The target was the RNA polymerase sigma-70 region 4 domain-containing protein from Weissella.

Target sequence: MAISKIFYEYFSGRYSINLKLCDITLNRLNISDATASVYNELKELINRQSETIETTLKVFPKDNQDIITKSYGKDKLTADALAKMYNTTPNHINKVRQKFTQSYKKNGGDVTSHHDILAKLH

Starting minibinder sequence: GIELSEDAREVLEELLKLIKSGDADSLKEYFEDNGESVEELFSEAGFTEEEQEVIFEALDPEDKEEGEEAKSLISVIIFDIAKSAESQEQ

This is the structural model for those sequences.
């Protein structure tokens, strides 16, 4: 799973929606133990990835935190757009994004595919 | 079990067909085009308005690249409704 996809899903709010869907399903009275186990595993993965993102993000300078949030948020602002906003170059914006990815990995960021977990639903 | 109206059963049958043979875009399109009928099915199945809002938000038609994960999560919900309705017919 590409690490940028993890960031897109986190900063766009998709992880929050998926956690809520898991809870809706887990609250159904007829859900099998096998399904519940898969959904709890997915929730744990989402929470681990989210926590590592936030831990990684908080040590960046505030301008770089904003660059990262806006790069992967719903608007998916381009390096060119962010460069104009911060009076810098697209190359600098891209280096901030690259450093965030590297820092996520160094912090032990989980890269497990959600698809691999959901494939256990059977 | 749950009891579904005839209209709700027809929506359920169509959703099951879409899950088995359609892609995520087909499911999103059905929710968009038939929103009131789908909401009625979920209401009859015991989902709150807040839960329904989450389900519809998960199938946002503007997010075309994220649909397969949402389809997987919602398919389990649809299968649960079908199973619960089947038990009640006995």
């Amino acid at each position: 799973m590409a690490i940028s996809k993890i960031f897109y899903e986190y900063f766009s709010g998709r992880y929050s929606i998926n956690l809520k869907l898991c809870d809706i399903t887990l609250n159904r009275l007829n859900i099998s133990d096998a399904t519940a186990s898969v959904y709890n595993e997915l929730k744990e993965l989402i929470n681990r990835q989210s926590e590592t993102i936030e831990t990684t993000l908080k040590v960046f300078p505030k301008d770089n935190q904003d660059i990262i949030t806006k790069s992967y948020g719903k608007d998916k602002l381009t390096a060119d757009a962010l460069a104009k906003m911060y009076n810098t170059t697209p190359n600098h914006i891209n280096k901030v994004r690259q450093k965030f990815t590297q820092s996520y990995k160094k912090n032990g960021g989980d890269v497990t595919s959600h698809h691999d977990i959901l494939a256990k639903l059977h | 079990g749950i009891e579904l109206s005839e209209d709700a059963r027809e929506v359920l049958e169509e959703l099951l067909k879409l899950i088995k043979s359609g892609d995520a875009d087909s499911l999103k399109e059905y929710f968009e085009d038939n929103g009131e009928s789908v909401e009625e099915l979920f209401s009859e199945a015991g989902f709150t308005e807040e839960e329904q809002e989450v389900i519809f938000e998960a199938l946002d038609p503007e997010d075309k690249e994220e649909g397969e994960e949402a389809k997987s999560l919602i398919s389990v919900i649809i299968f649960d409704i079908a199973k619960s309705a089947e038990s009640q017919e006995q």

All structures and binding outcomes described here were computed, and none was measured.

## Step 1: D80Q

Binder D80, in helix 4, lay against target R28 and I31 and formed a salt bridge with R28. The D80Q substitution was neutral with respect to predicted affinity, and the starting design remained the parent. Glutamine only grazed target T25, R28 and I31, which suggested that the salt bridge was dispensable in this background.

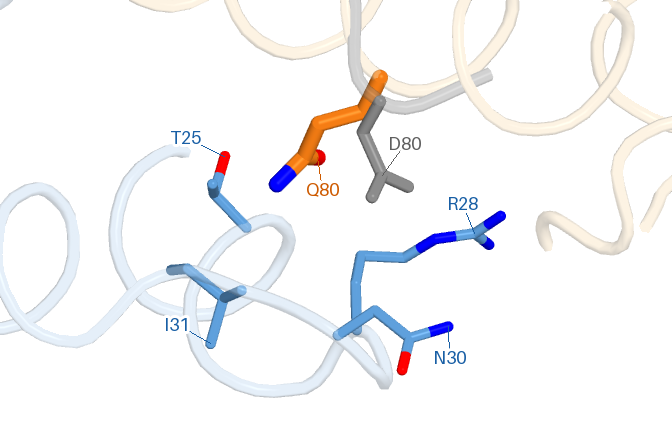
D80Q near target T25, R28, N30 and I31, with the old side chain in gray, the new one in orange and target residues in blue. Dashes in these pictures mark polar contacts in a single prediction; only those that persist from model to model count as bonds in the text.

## Step 2: A58Q

Binder A58, in helix 3, touched target L21 and hydrogen-bonded through its backbone to target R14. Variant A58Q showed a large loss of predicted affinity and was discarded. The complex could not be modelled reliably, so no new contacts were assigned. A position this close to the target may have had no room for a long polar side chain.

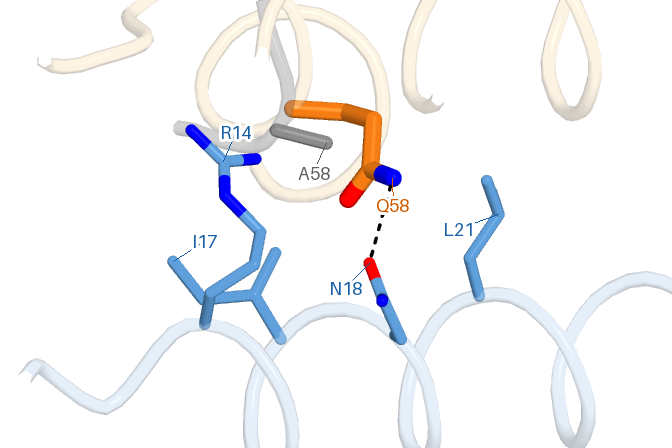
A58Q with target R14, I17, N18 and L21.

## Step 3: E69T

Binder E69, in helix 4, hydrogen-bonded to target N18 and H114 but sat near the like charge of target E9. E69T was flagged as lowering predicted affinity and was not kept. Threonine touched N18 and H114 but hydrogen-bonded only to H114, and binder D80 lost its packing against target R28 and I31. The shorter side chain probably gave up more at N18 than it gained by relieving repulsion.

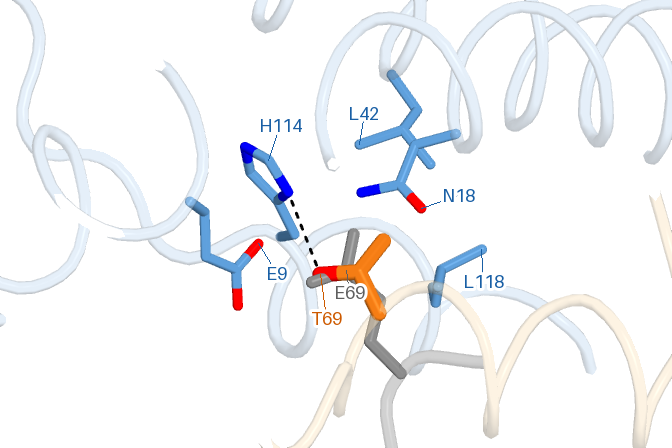
E69T among target E9, N18, L42, H114 and L118.

## Step 4: P61T

Binder P61, in the loop between helices 3 and 4, had no consistent contact with the target. When P61T was introduced, predicted binding improved, and the variant became the parent. Threonine itself only brushed target R14. However, binder D63 gained a salt bridge with target K5, and binder E66 gained packing and a salt bridge with R14, although binder E69 lost contact with target H114. Removing the rigid proline may have let the loop settle more favorably against the target.

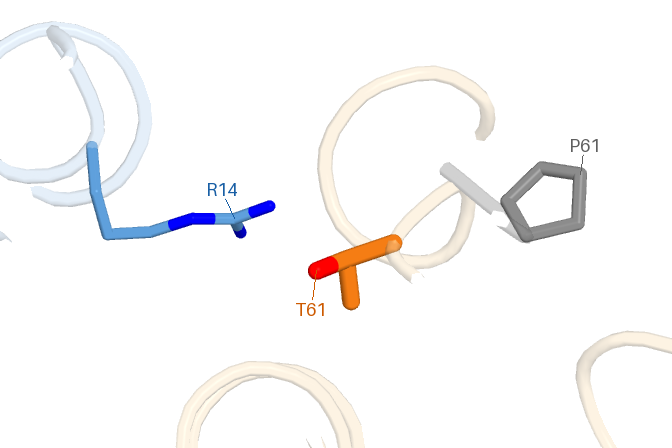
P61T beside target R14.

## Step 5: A58G

In the new parent, binder A58 made a backbone hydrogen bond to target R14. With A58G, the binder was expected to bind much as before, and alanine was retained. Glycine preserved the bond, which needs no side chain. The salt bridges gained in step 4 disappeared while contacts formed elsewhere, so those bridges may not fully explain the earlier improvement.

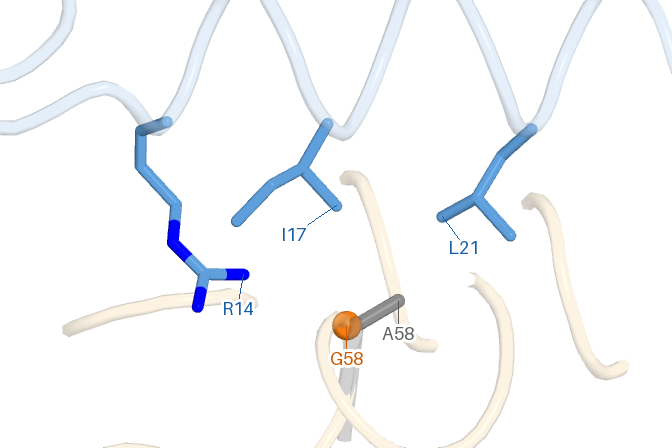
A58G with target R14, I17 and L21.

## Step 6: D80I

Binder D80 now hydrogen-bonded to target N30, in addition to its salt bridge with target R28 and its packing against R28 and I31. The D80I substitution left predicted affinity essentially unchanged and was not adopted. Isoleucine kept the packing and bonded to N30 through its own backbone. Nonpolar contact may have offset the lost polar interactions.

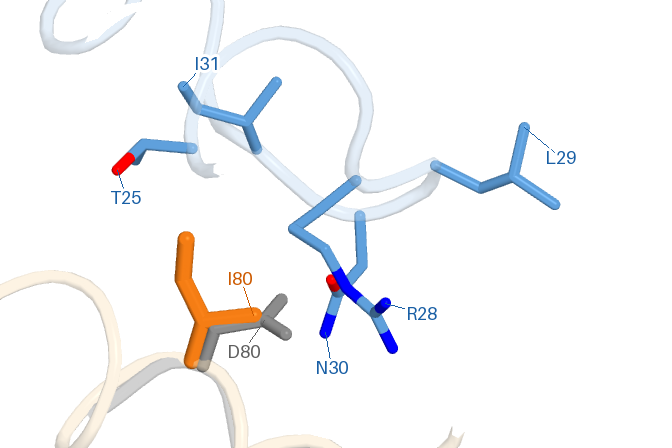
D80I with target T25, R28, L29, N30 and I31.

## Step 7: L73A

Binder L73, in helix 4, contacted target N18, L21, Y39 and L118, and its backbone hydrogen-bonded to Y39. Variant L73A gave a gain in predicted affinity and became the parent, with P61T retained. Alanine still touched L21 and Y39 and kept the backbone bond. Binder I55 now reached target I24, and binder E66 and E69 gained hydrogen bonds to target R14 and H114, respectively, while some contacts were lost, including that of binder V76 with Y39. The smaller side chain plausibly allowed helices 3 and 4 to seat better.

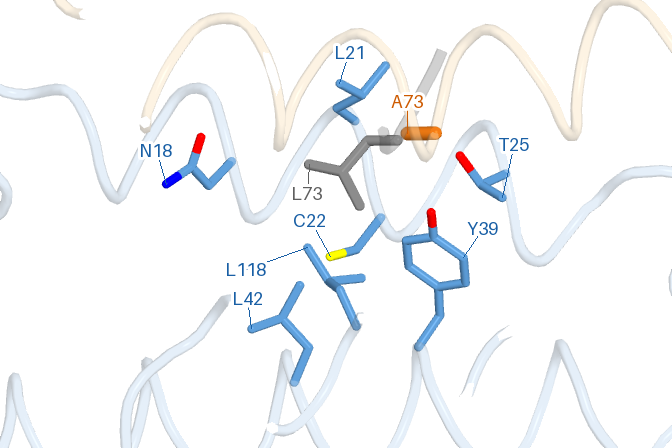
L73A among target N18, L21, C22, T25, Y39, L42 and L118.

## Step 8: V76D

Binder V76, in helix 4, rested against target T25, I31 and T35. V76D registered a drop in predicted affinity and was rejected. Aspartate left those residues and instead touched and hydrogen-bonded to target Y39. That bond probably did not repay the lost packing and the cost of drawing a charge out of water.

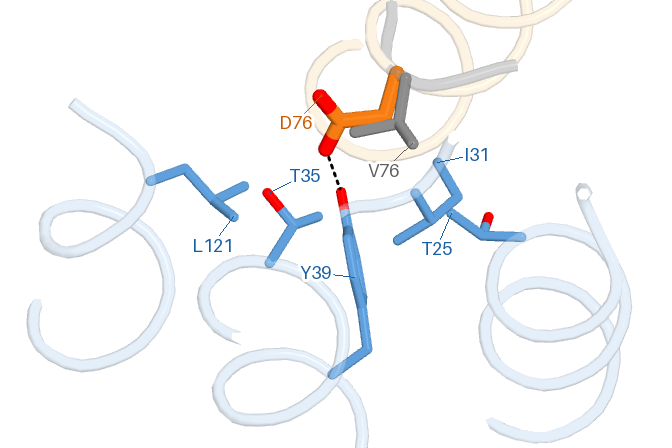
V76D with target T25, I31, T35, Y39 and L121.

## Step 9: E57R

Binder E57, in helix 3, lay against target I17. When E57R was introduced, modelled binding held steady, and the parent was kept. Arginine made the same contact. Tolerance of a reversed charge suggested that the contact relied on the aliphatic stem common to both side chains.

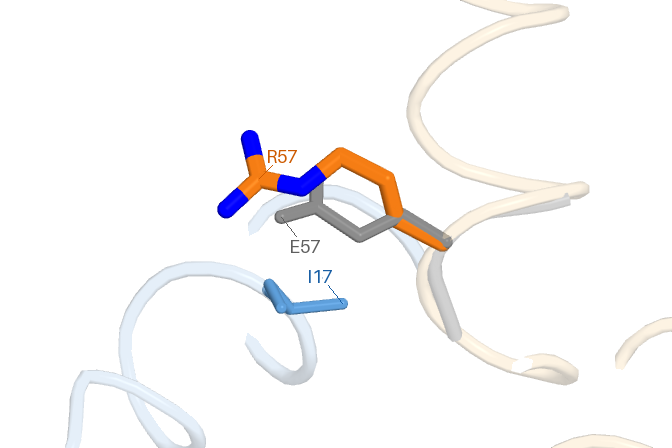
E57R beside target I17.

## Step 10: E51W

Binder E51, in helix 3, contacted target I24. With E51W, the binder was predicted to bind less avidly, and the change was dropped. Tryptophan still touched I24, but the binder shifted on the target. Binder G46 and T48 met target L29, whereas binder I55 lost I24 and binder D63 lost its salt bridge with target K5. The bulky ring apparently favored a poorer overall placement.

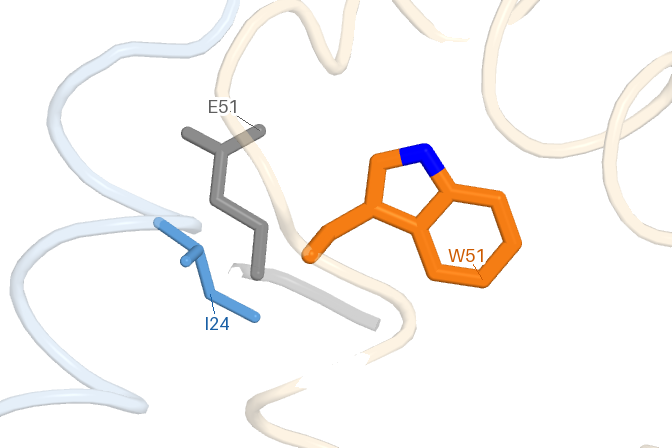
E51W beside target I24.

## Step 11: D80I

In the parent carrying L73A, binder D80 formed a salt bridge with target R28 and a broader hydrogen-bond network, involving target N30 and the backbone of L29. Here the D80I substitution reduced predicted affinity, and aspartate was retained. Isoleucine lay against target R28 and I31 with none of those bonds, not even the backbone bond seen in step 6. The same change probably cost more because aspartate had become better engaged in this parent.

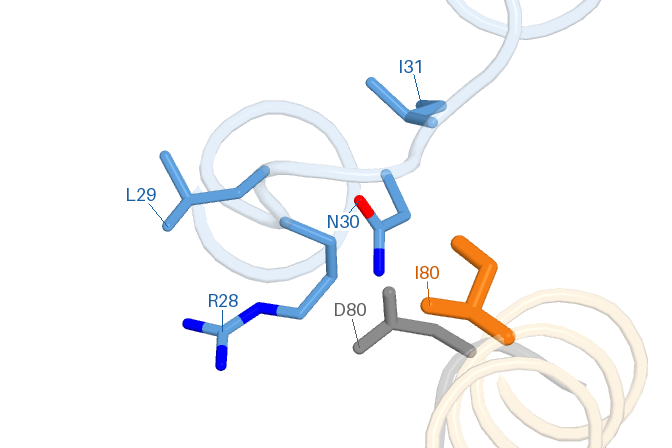
D80I with target R28, L29, N30 and I31.

## Step 12: I55M

Binder I55, in helix 3, touched target I24. Variant I55M was on a par with the parent in predicted affinity and was not carried forward. Methionine gave up I24 and made only slight contact with target L21, while binder I77 gained contact with target T25. The original contact therefore seemed minor or easily compensated.

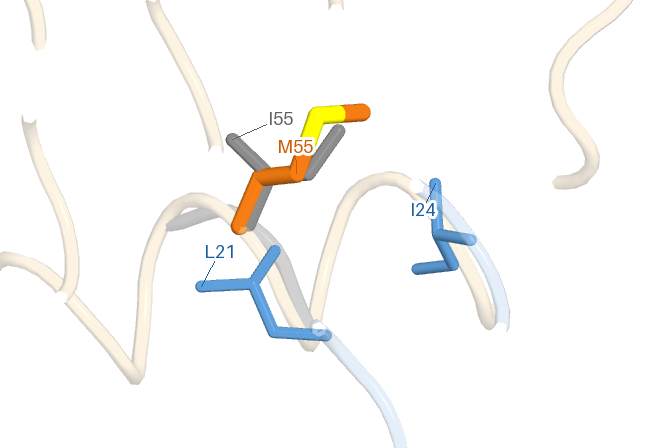
I55M with target L21 and I24.

## Step 13: E65D

Binder E65, in helix 4, made only glancing contact with target K5. E65D registered no clear difference in predicted affinity, and the parent stood. Aspartate kept both the charge and the marginal contact, consistent with a peripheral position.

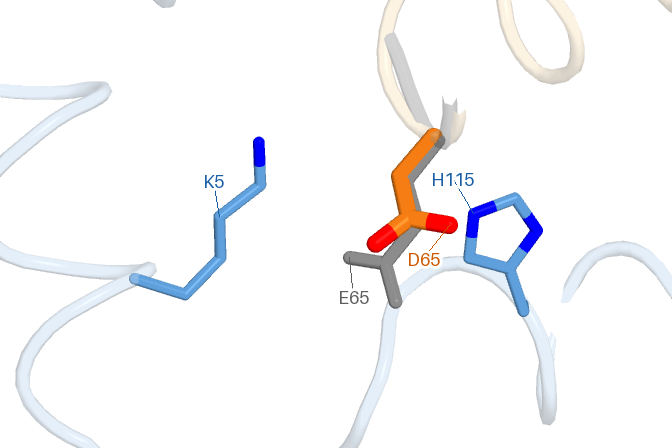
E65D near target K5 and H115.

## Step 14: E66S

Binder E66, in helix 4, formed salt bridges with target K5 and R14 and a backbone hydrogen bond to R14, but lay close to target E9. When E66S was introduced, computed binding stayed level, and glutamate was kept. Serine preserved the backbone bond and hydrogen-bonded to E9. Exchanging a repulsion for a hydrogen bond may have balanced the loss of the salt bridges.

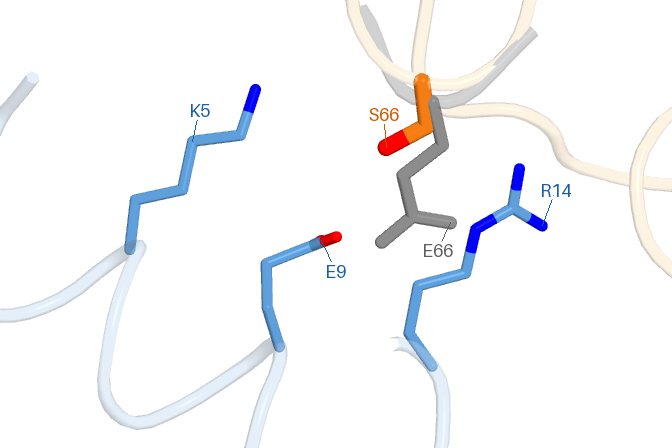
E66S with target K5, E9 and R14.

## Step 15: A58G

Binder A58 still hydrogen-bonded through its backbone to target R14. With A58G, this parent too was expected to bind about as before, and the change was not adopted. The bond persisted, although binder I55 and A73 lost contact with target I24 and L21, respectively. Together with steps 2 and 5, this suggested that small size mattered more here than the methyl group.

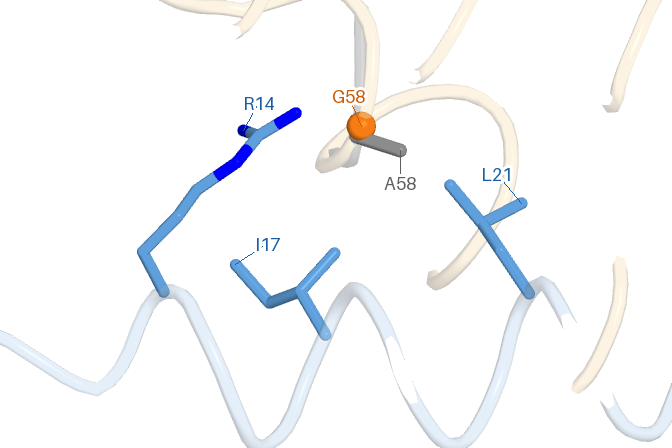
A58G beside target R14, I17 and L21.

## Step 16: A73D

Binder A73 sat against target L21 and Y39, with a backbone hydrogen bond to Y39. The A73D substitution reduced predicted affinity and was rejected. Aspartate touched L21 and hydrogen-bonded to Y39 but no longer packed against it, and binder V76 lost contact with target I31 and T35. A carboxylate was probably ill suited to this largely nonpolar patch, as at position 76.

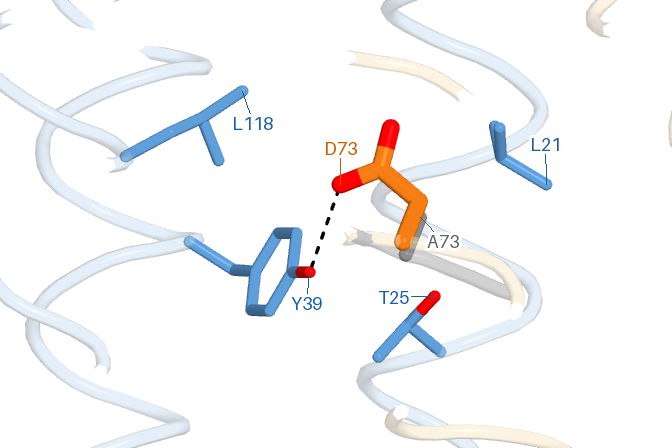
A73D with target L21, T25, Y39 and L118.

## Final design and target preferences

The best design was P61T/L73A, which was predicted to bind better than the starting design and had a confidently modelled interface.

Final sequence: GIELSEDAREVLEELLKLIKSGDADSLKEYFEDNGESVEELFSEAGFTEEEQEVIFEALDTEDKEEGEEAKSAISVIIFDIAKSAESQEQ

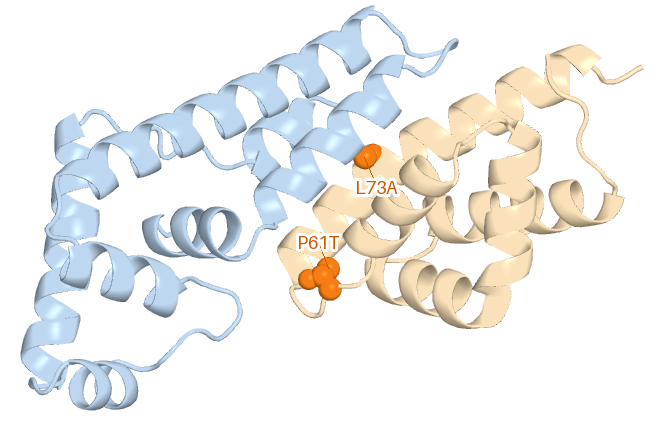
The final complex, with the target in pale blue, the binder in pale orange and the side chains changed by P61T/L73A as orange spheres.

The modelled interface was carried mainly by binder helices 3 and 4. Binder F47, V54, I55 and I77 packed around target I24, although only I55 among them was varied. The predictions favored alanine over leucine at binder position 73, facing target L21 and Y39, and the nonpolar valine at 76, facing target T25, I31 and T35. They also favored alanine or glycine at binder position 58 and threonine over proline at 61, both near target R14.

Among polar contacts, the predictions favored keeping binder E69, which reached target N18 and H114, and, once A73 was present, binder D80 against the target loop from R28 to N30. Binder positions 55, 57, 65 and 66 tolerated the changes tried. The predictions argued against a long side chain such as glutamine at binder position 58, a bulky tryptophan at 51, and a negative charge at 73 or 76.